# A two-helix minibinder for ribosomal RNA methyltransferase E

The target was ribosomal RNA large subunit methyltransferase E from Gammaproteobacteria, an enzyme that methylates 23S rRNA. The site was a largely helical surface edged by loops, with both hydrophobic and acidic side chains.

Target sequence: MARSRTPSPDVARRSAGKSSPTSKTSKGWLKEHFDDQYVQRSWQEGYRSRASYKLLELDDKDRLLTPGMTVIDLGAAPGGWSQVAAEKVGSEGVVIASDILEMDALAGVDFIQGDFTEESVLEEILSTLGERPVDLVMSDMAPNMSGMAAIDQPQAMYLVELALDLAGQTLRPGGTFLAKVFQGEGFDDYLKALRGAFTRVVTRKPSASRARSREVYLLAQGFRG

The starting binder laid two helices across that surface: MKPLDELRISFMPPLDRDLDRAVEAAEASGGDEELVERARRLRRQFDLSKRSFARRRARRERQ

This is the structural model for those sequences.
């Protein structure tokens, strides 16, 4: 559709603009209002995305981020998790972030743009880290969903396998790994692998995650080395 | 043998199988060449990742 004119607000399709026939049910209205709150909070509080609230919630519950930590953030753009991490770890901490997408610079964050599936990007992350032990590796990576689960699910599992590989090379003993994982084929085997490498593994579903999404966050603590 | 290496190795065969199925599904999708190339690239990237892991593990065991 040409953009020389604002597309009509899908009057037949959405029908909510002129009157509120069925969209004014108390359930529908409350859900729409709730989702707007997260968008408004991100603007009012200066966060780059609603993903920041997922990490804030996880940190409040699990105490993931403390001053002085060294943190790797995979799938970082537009920077919602990196922003939270940089604020929490402070000037004595280190945040290394990576994404295939560009993101605006953040104070306290070293950003490496690239496709994490390429070995050269992994090598650049390791080079930037130097010999510094890592306290937390976190990954919010997901594929561009094709809509075909036979492709999307293995691609998602490959991304988290790469994240675990990096965690195995970088985490200090006792360190933490946090990753977005999609429930489905390969999930149970991945969870078993995490339990073998970490002393404690729990599944988290943040309030800011969409209820219909199969995404969960696996929190693995106490890296065995 | 390091327990972490053993556990990670046990994850690779199920993923290897699923990636073969992904290529098959993409090829069966009726000629969507973008999906086919995407699935084949993913297959190749995983194969390279397996070789890289094996080399690093072998190097560690010599130390």
């Amino acid at each position: 559709m040409a953009r020389s004119r604002t597309p009509s607000p899908d009057v037949a399709r959405r029908s909510a603009g002129k009157s509120s026939p069925t969209s004014k049910t108390s359930k529908g209205w409350l859900k729409e209002h709730f989702d707007d709150q997260y968008v408004q909070r991100s603007w009012q509080e200066g966060y780059r995305s609603r993903a920041s609230y997922k990490l804030l919630e996880l940190d409040d519950k699990d105490r993931l981020l403390t001053p002085g930590m060294t943190v790797i953030d995979l799938g970082a753009a537009p920077g919602g998790w990196s922003q939270v991490a940089a604020e929490k770890v402070g000037s004595e901490g280190v945040v290394i972030a990576s994404d295939i997408l560009e993101m605006d610079a953040l104070a306290g964050v070293d950003f490496i743009q690239g496709d994490f599936t390429e070995e050269s990007v992994l090598e650049e992350i390791l080079s930037t880290l130097g010999e510094r032990p890592v306290d937390l590796v976190m990954s919010d990576m997901a594929p561009n969903m094709s809509g075909m689960a036979a492709i999307d699910q293995p691609q998602a599992m490959y991304l988290v396998e790469l994240a675990l590989d990096l965690a195995g090379q970088t985490l200090r003993p006792g360190g933490t790994f946090l990753a977005k994982v999609f429930q489905g084929e390969g999930f149970d085997d991945y969870l078993k692998a995490l339990r073998g490498a970490f002393t404690r593994v729990v599944t988290r579903k943040p309030s800011a995650s969409r209820a219909r999404s199969r995404e969960v966050y696996l929190l693995a603590q106490g890296f065995r080395g | 043998m390091k327990p972490l290496d053993e556990l990670r190795i046990s994850f690779m065969p199920p993923l290897d199988r699923d990636l073969d199925r992904a290529v098959e599904a993409a090829e069966a999708s009726g000629g969507d060449e973008e999906l086919v190339e995407r699935a084949r690239r993913l297959r190749r990237q995983f194969d390279l990742s397996k070789r890289s892991f094996a080399r690093r593990r072998a190097r560690r065991e010599r130390q």

Nothing here was measured: the structures were predicted, and every binding outcome was inferred from them. Each round made substitutions in the best design so far, the incumbent, and was judged against it.

## The patch around target M148 and I151

Round one was L35D, and the bottom line was far poorer predicted binding. Binder L35, in the second helix, had rested against target M148 and I151. With aspartate there, the binder could not be placed with confidence. A short, charged side chain was probably a poor partner for two greasy ones.

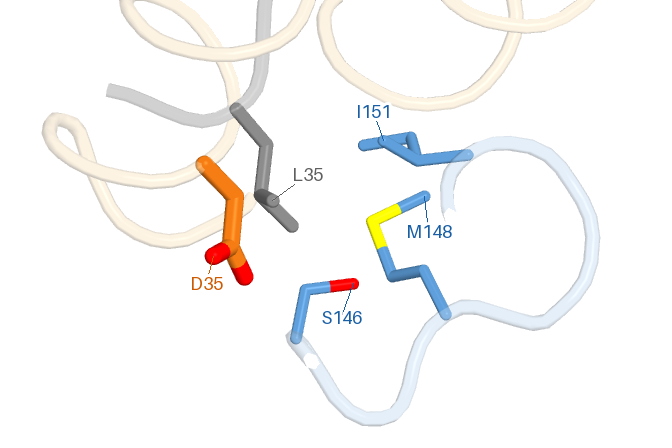
L35D beside target S146, M148 and I151, with the old side chain in gray, the new one in orange and target residues in blue. In every panel, a dashed line is a polar contact in that particular model; a bond that most other predictions lack is treated as absent in the text.

Under A22F+L35H, in round two, the modelled interface became much weaker. Binder A22 had touched target I151 from the first helix, alongside L35, and the variant had no reliable docking position. Phenylalanine may have crowded the patch, or histidine may have been too polar for it; the round could not separate them.

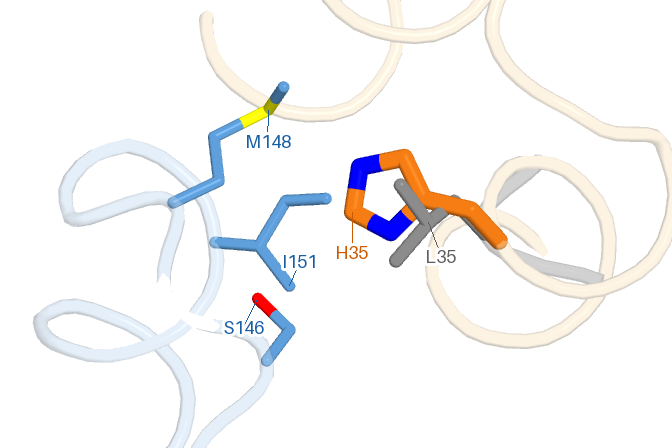
L35H, overlaid on the earlier design's pose, near target S146, M148 and I151.

## Target Y158 and the neighboring acids

Round three, Q45S, gave what was probably a better binder. In the second helix, Q45 had hydrogen-bonded to target T117 and E118 while lying against T117 and Y158. Serine kept the packing and backbone hydrogen bond with Y158, added another hydrogen bond to it, and bonded to the backbone of T117. A short hydroxyl group seemed to suit this spot, although binder L42 and S49 lost contacts with Y158. This design became the incumbent.

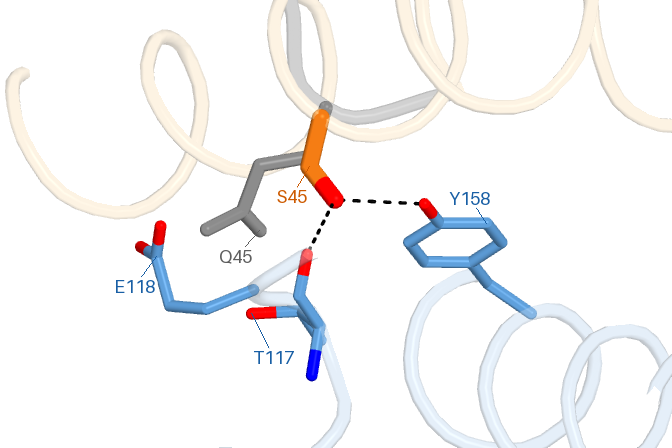
Q45S with target T117, E118 and Y158.

When the binder took on R8Q+D47E in round four, the predicted result was essentially no change in binding. Binder R8, in the first helix, had formed salt bridges with target E161 and D165; glutamine made no lasting contact. Position 47 made none as either acid, and packing elsewhere shifted in both directions. The salt bridges were apparently worth little, unless other changes offset their loss. The incumbent stayed.

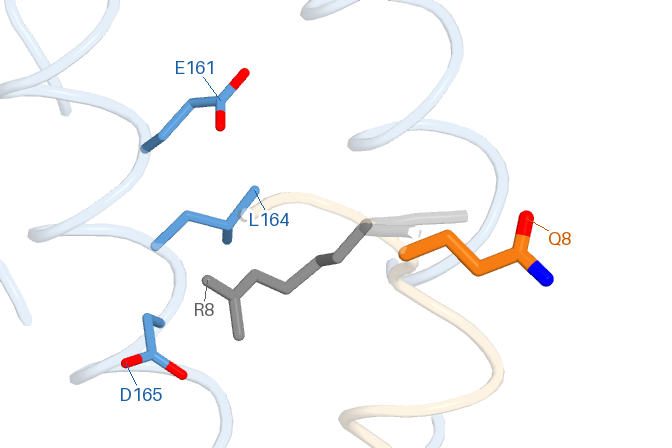
R8Q with target E161, L164 and D165.

F46S, in round five, sharply weakened predicted binding. Binder F46 had leaned on target Y158 and shared a backbone hydrogen bond with it, and the serine variant found no dependable pose. Serine could still offer a backbone, so the missing aromatic ring was the likelier cause.

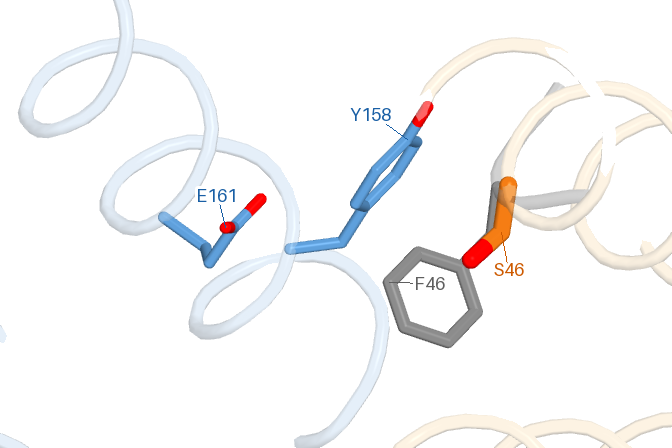
F46S, overlaid on the earlier design's pose, near target Y158 and E161.

The bottom line on round six, D47P, was much poorer computed binding. Binder D47 had no regular partner on the target, so contacts did not explain why the docking became uncertain. Proline lacks the amide hydrogen that a helix needs, and probably distorted the second helix right beside F46. Glutamate, tolerated here earlier, posed no such problem.

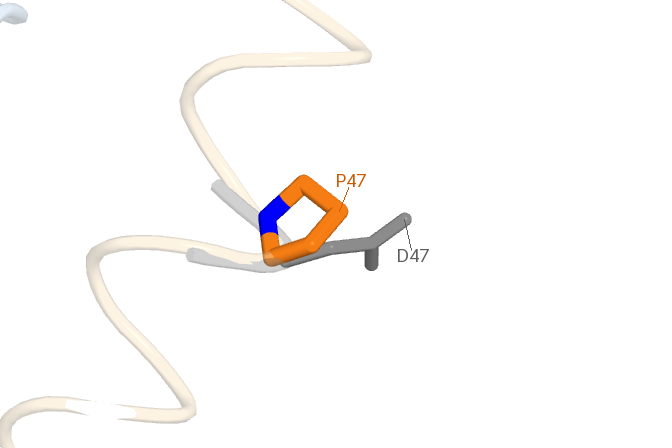
D47P, with no target residue near enough to be drawn.

## The rim around target D152 and A150

Under R38V, in round seven, the predicted interface grew weaker. From the second helix, binder R38 had made a salt bridge with target D152 and hydrogen bonds to Q155 and the backbone of N144. Valine kept none of these, presumably because it had neither the reach nor the polar groups. Far away, binder L4 and R8 lost contacts too.

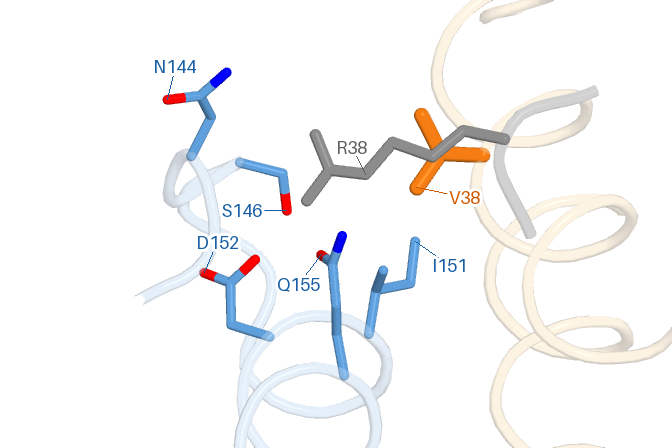
R38V with target N144, S146, I151, D152 and Q155.

Round eight, A25Y, produced what was probably a worse binder. In the first helix, A25 had only grazed target M148 and A150. Tyrosine pressed against both and reached I151, while binder L15 lost touch with target P154. The bulky ring may have levered the helix out of place, so that extra local contact cost more than it gained.

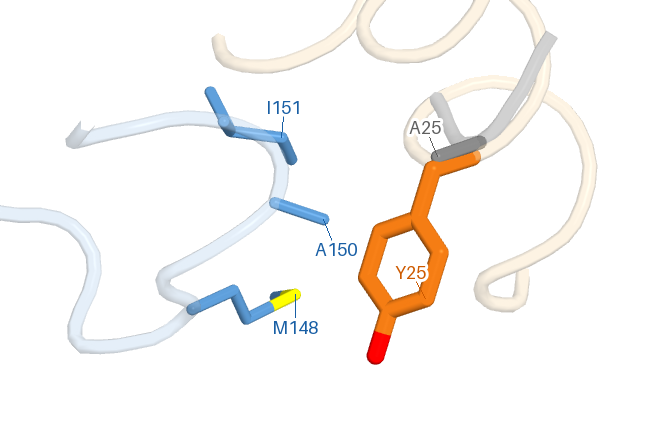
A25Y with target M148, A150 and I151.

## Target A193, D165 and the polar rim

With the binder carrying L7E in round nine, the result was a large predicted loss of binding. Near the start of the first helix, L7 had sat against target A193 and G196. The glutamate variant had no trustworthy placement. That small, nonpolar surface probably offered nothing to compensate for burying a charge.

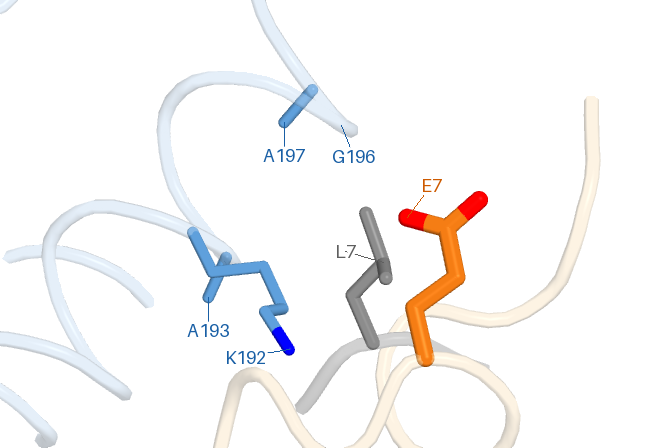
L7E with target K192, A193, G196 and A197.

R56A, in round ten, greatly weakened modelled binding. Late in the second helix, R56 had formed a salt bridge with target D165 and lain along Q169. Alanine reached neither. Binder F46 also lost its backbone hydrogen bond to target Y158, though L42 regained contact there. The arginine appeared to tether this end of the helix.

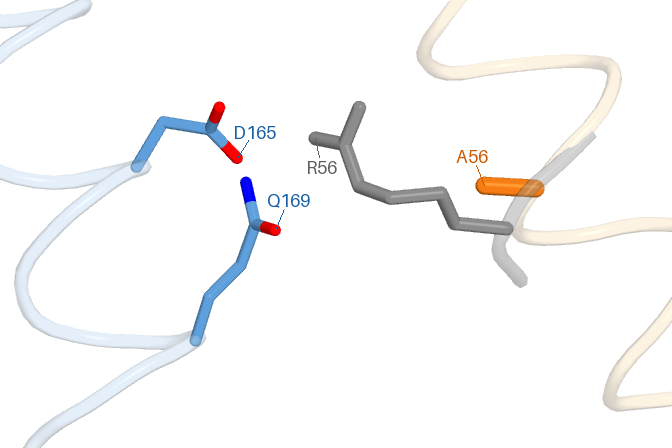
R56A with target D165 and Q169.

For round eleven, R38Y, the bottom line was far poorer predicted binding. Binder R38's links to target N144, D152 and Q155 gave way to a complex with no settled arrangement. Tyrosine had length and a hydroxyl, but it was rigid and uncharged. Together with valine, it suggested that this site wanted arginine's flexible reach and positive charge.

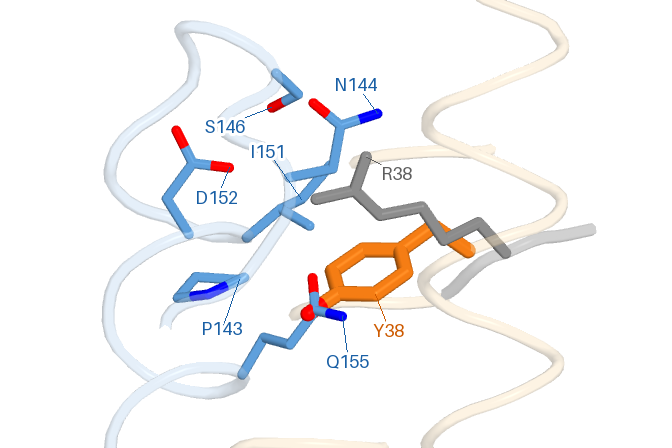
R38Y, overlaid on the earlier design's pose, near target N144, D152 and Q155.

Under R8V, in round twelve, the computed interface became much stronger. Binder position 8 gave up its salt bridges to target E161 and D165, and valine nestled against those residues and L164. Binder L7 now reached target L164 and L194, and P3 and L4 found new partners, though a few contacts were lost, including the bond from S45 to target T117. Since glutamine had removed the same charge without benefit, the gain probably came from compact hydrophobic packing. This design took over as the incumbent.

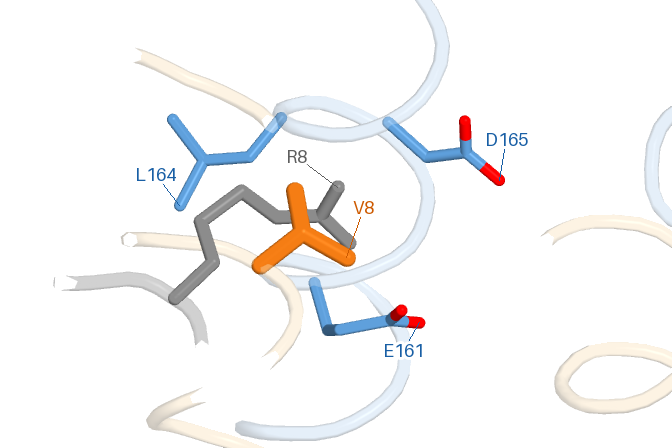
R8V with target E161, L164 and D165.

## The flanks and center of the site

Round thirteen, R38L+R55Y, yielded what was probably a far worse binder. In the incumbent, binder R38 had hydrogen-bonded to target N144 and Q155, and R55, further along the same helix, had a salt bridge with E119. The variant could not be docked convincingly. Leucine's inability to make those bonds fitted the earlier results at position 38, but either substitution could have been responsible.

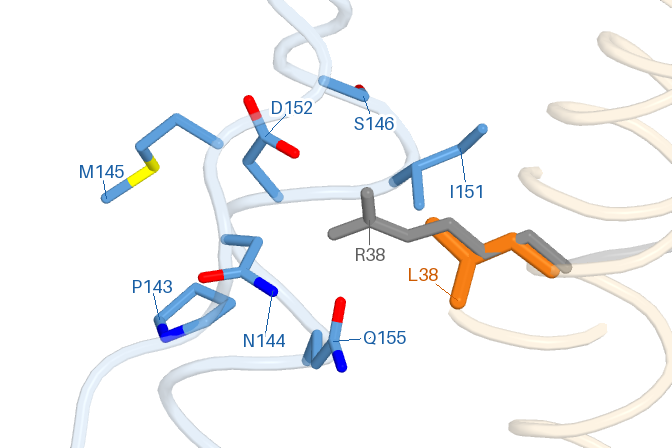
R38L, overlaid on the earlier design's pose, near target N144, D152 and Q155.

When the binder took on L7A+F46Y in round fourteen, the result was a predicted improvement in binding. Binder L7 had contacted target L164, A193 and L194; alanine kept only A193. Y46 still lay against target Y158, without the earlier backbone hydrogen bond, and binder F11 picked up target M157 and G186. Neither substitution could be credited alone. Still, unlike glutamate and serine before them, these kept position 7 nonpolar and position 46 aromatic. Both passed into the new incumbent.

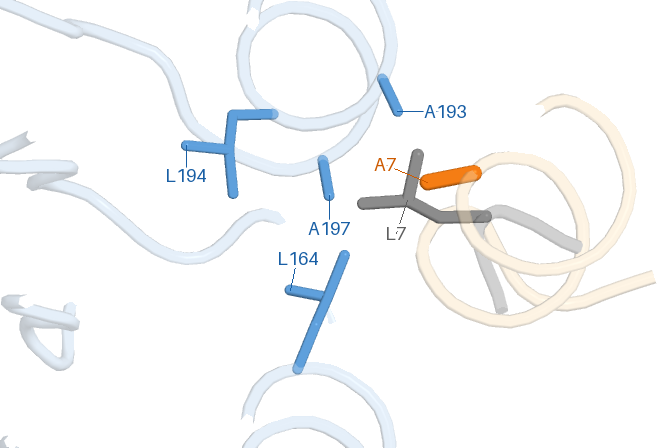
L7A with target L164, A193, L194 and A197.

S49D, in round fifteen, markedly weakened predicted binding. Binder S49, in the second helix, had touched target Y158. Aspartate kept that contact, added a hydrogen bond to it and reached L162, but binder L15 and F53 came away from target P154 and D165. Placing a carboxylate beside a leucine, and near target E161, may have cost more than the hydrogen bond repaid.

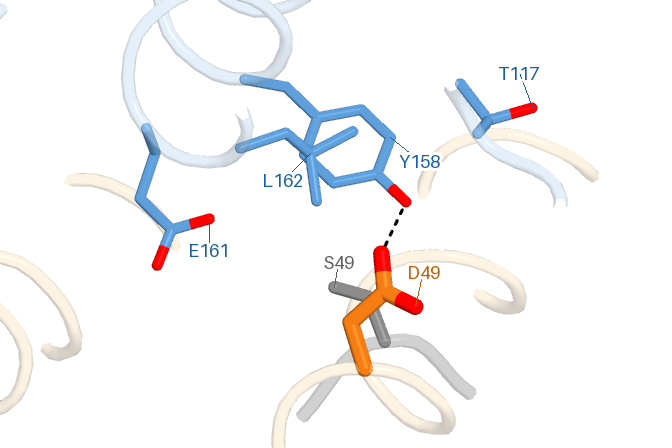
S49D with target T117, Y158, E161 and L162.

## The whole interface

The best design overall came from round fourteen and carried L7A+V8 in the first helix and S45 and Y46 in the second, through the substitutions L7A+R8V+Q45S+F46Y. Its modelled interface was confident, and its predicted binding was far better than the start's.

Final sequence: MKPLDEAVISFMPPLDRDLDRAVEAAEASGGDEELVERARRLRRSYDLSKRSFARRRARRERQ

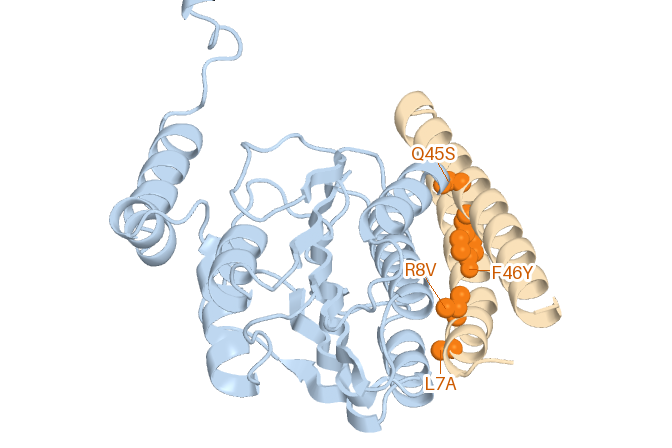
The final complex, with the target in pale blue, the binder in pale orange and side chains that differ from the start as orange spheres.

The predictions favored compact, nonpolar side chains on the binder's first helix: valine at 8 against target L164 and, with less direct evidence, alanine at 7 against A193. On the second helix, they favored leucine at 35 against target M148 and I151, and an aromatic ring at 46 with serines at 45 and 49 around Y158. Binder F11, L15 and L42 also carried the modelled interface, though they were never varied.

Positive charge was favored at particular places, with binder R38 facing target D152 and its polar neighbors, and R56 facing D165. The salt bridges at position 8, by contrast, were worth trading for packing. The predictions argued against acids at binder positions 7, 35 and 49, a bulky ring at 25, and proline within the second helix.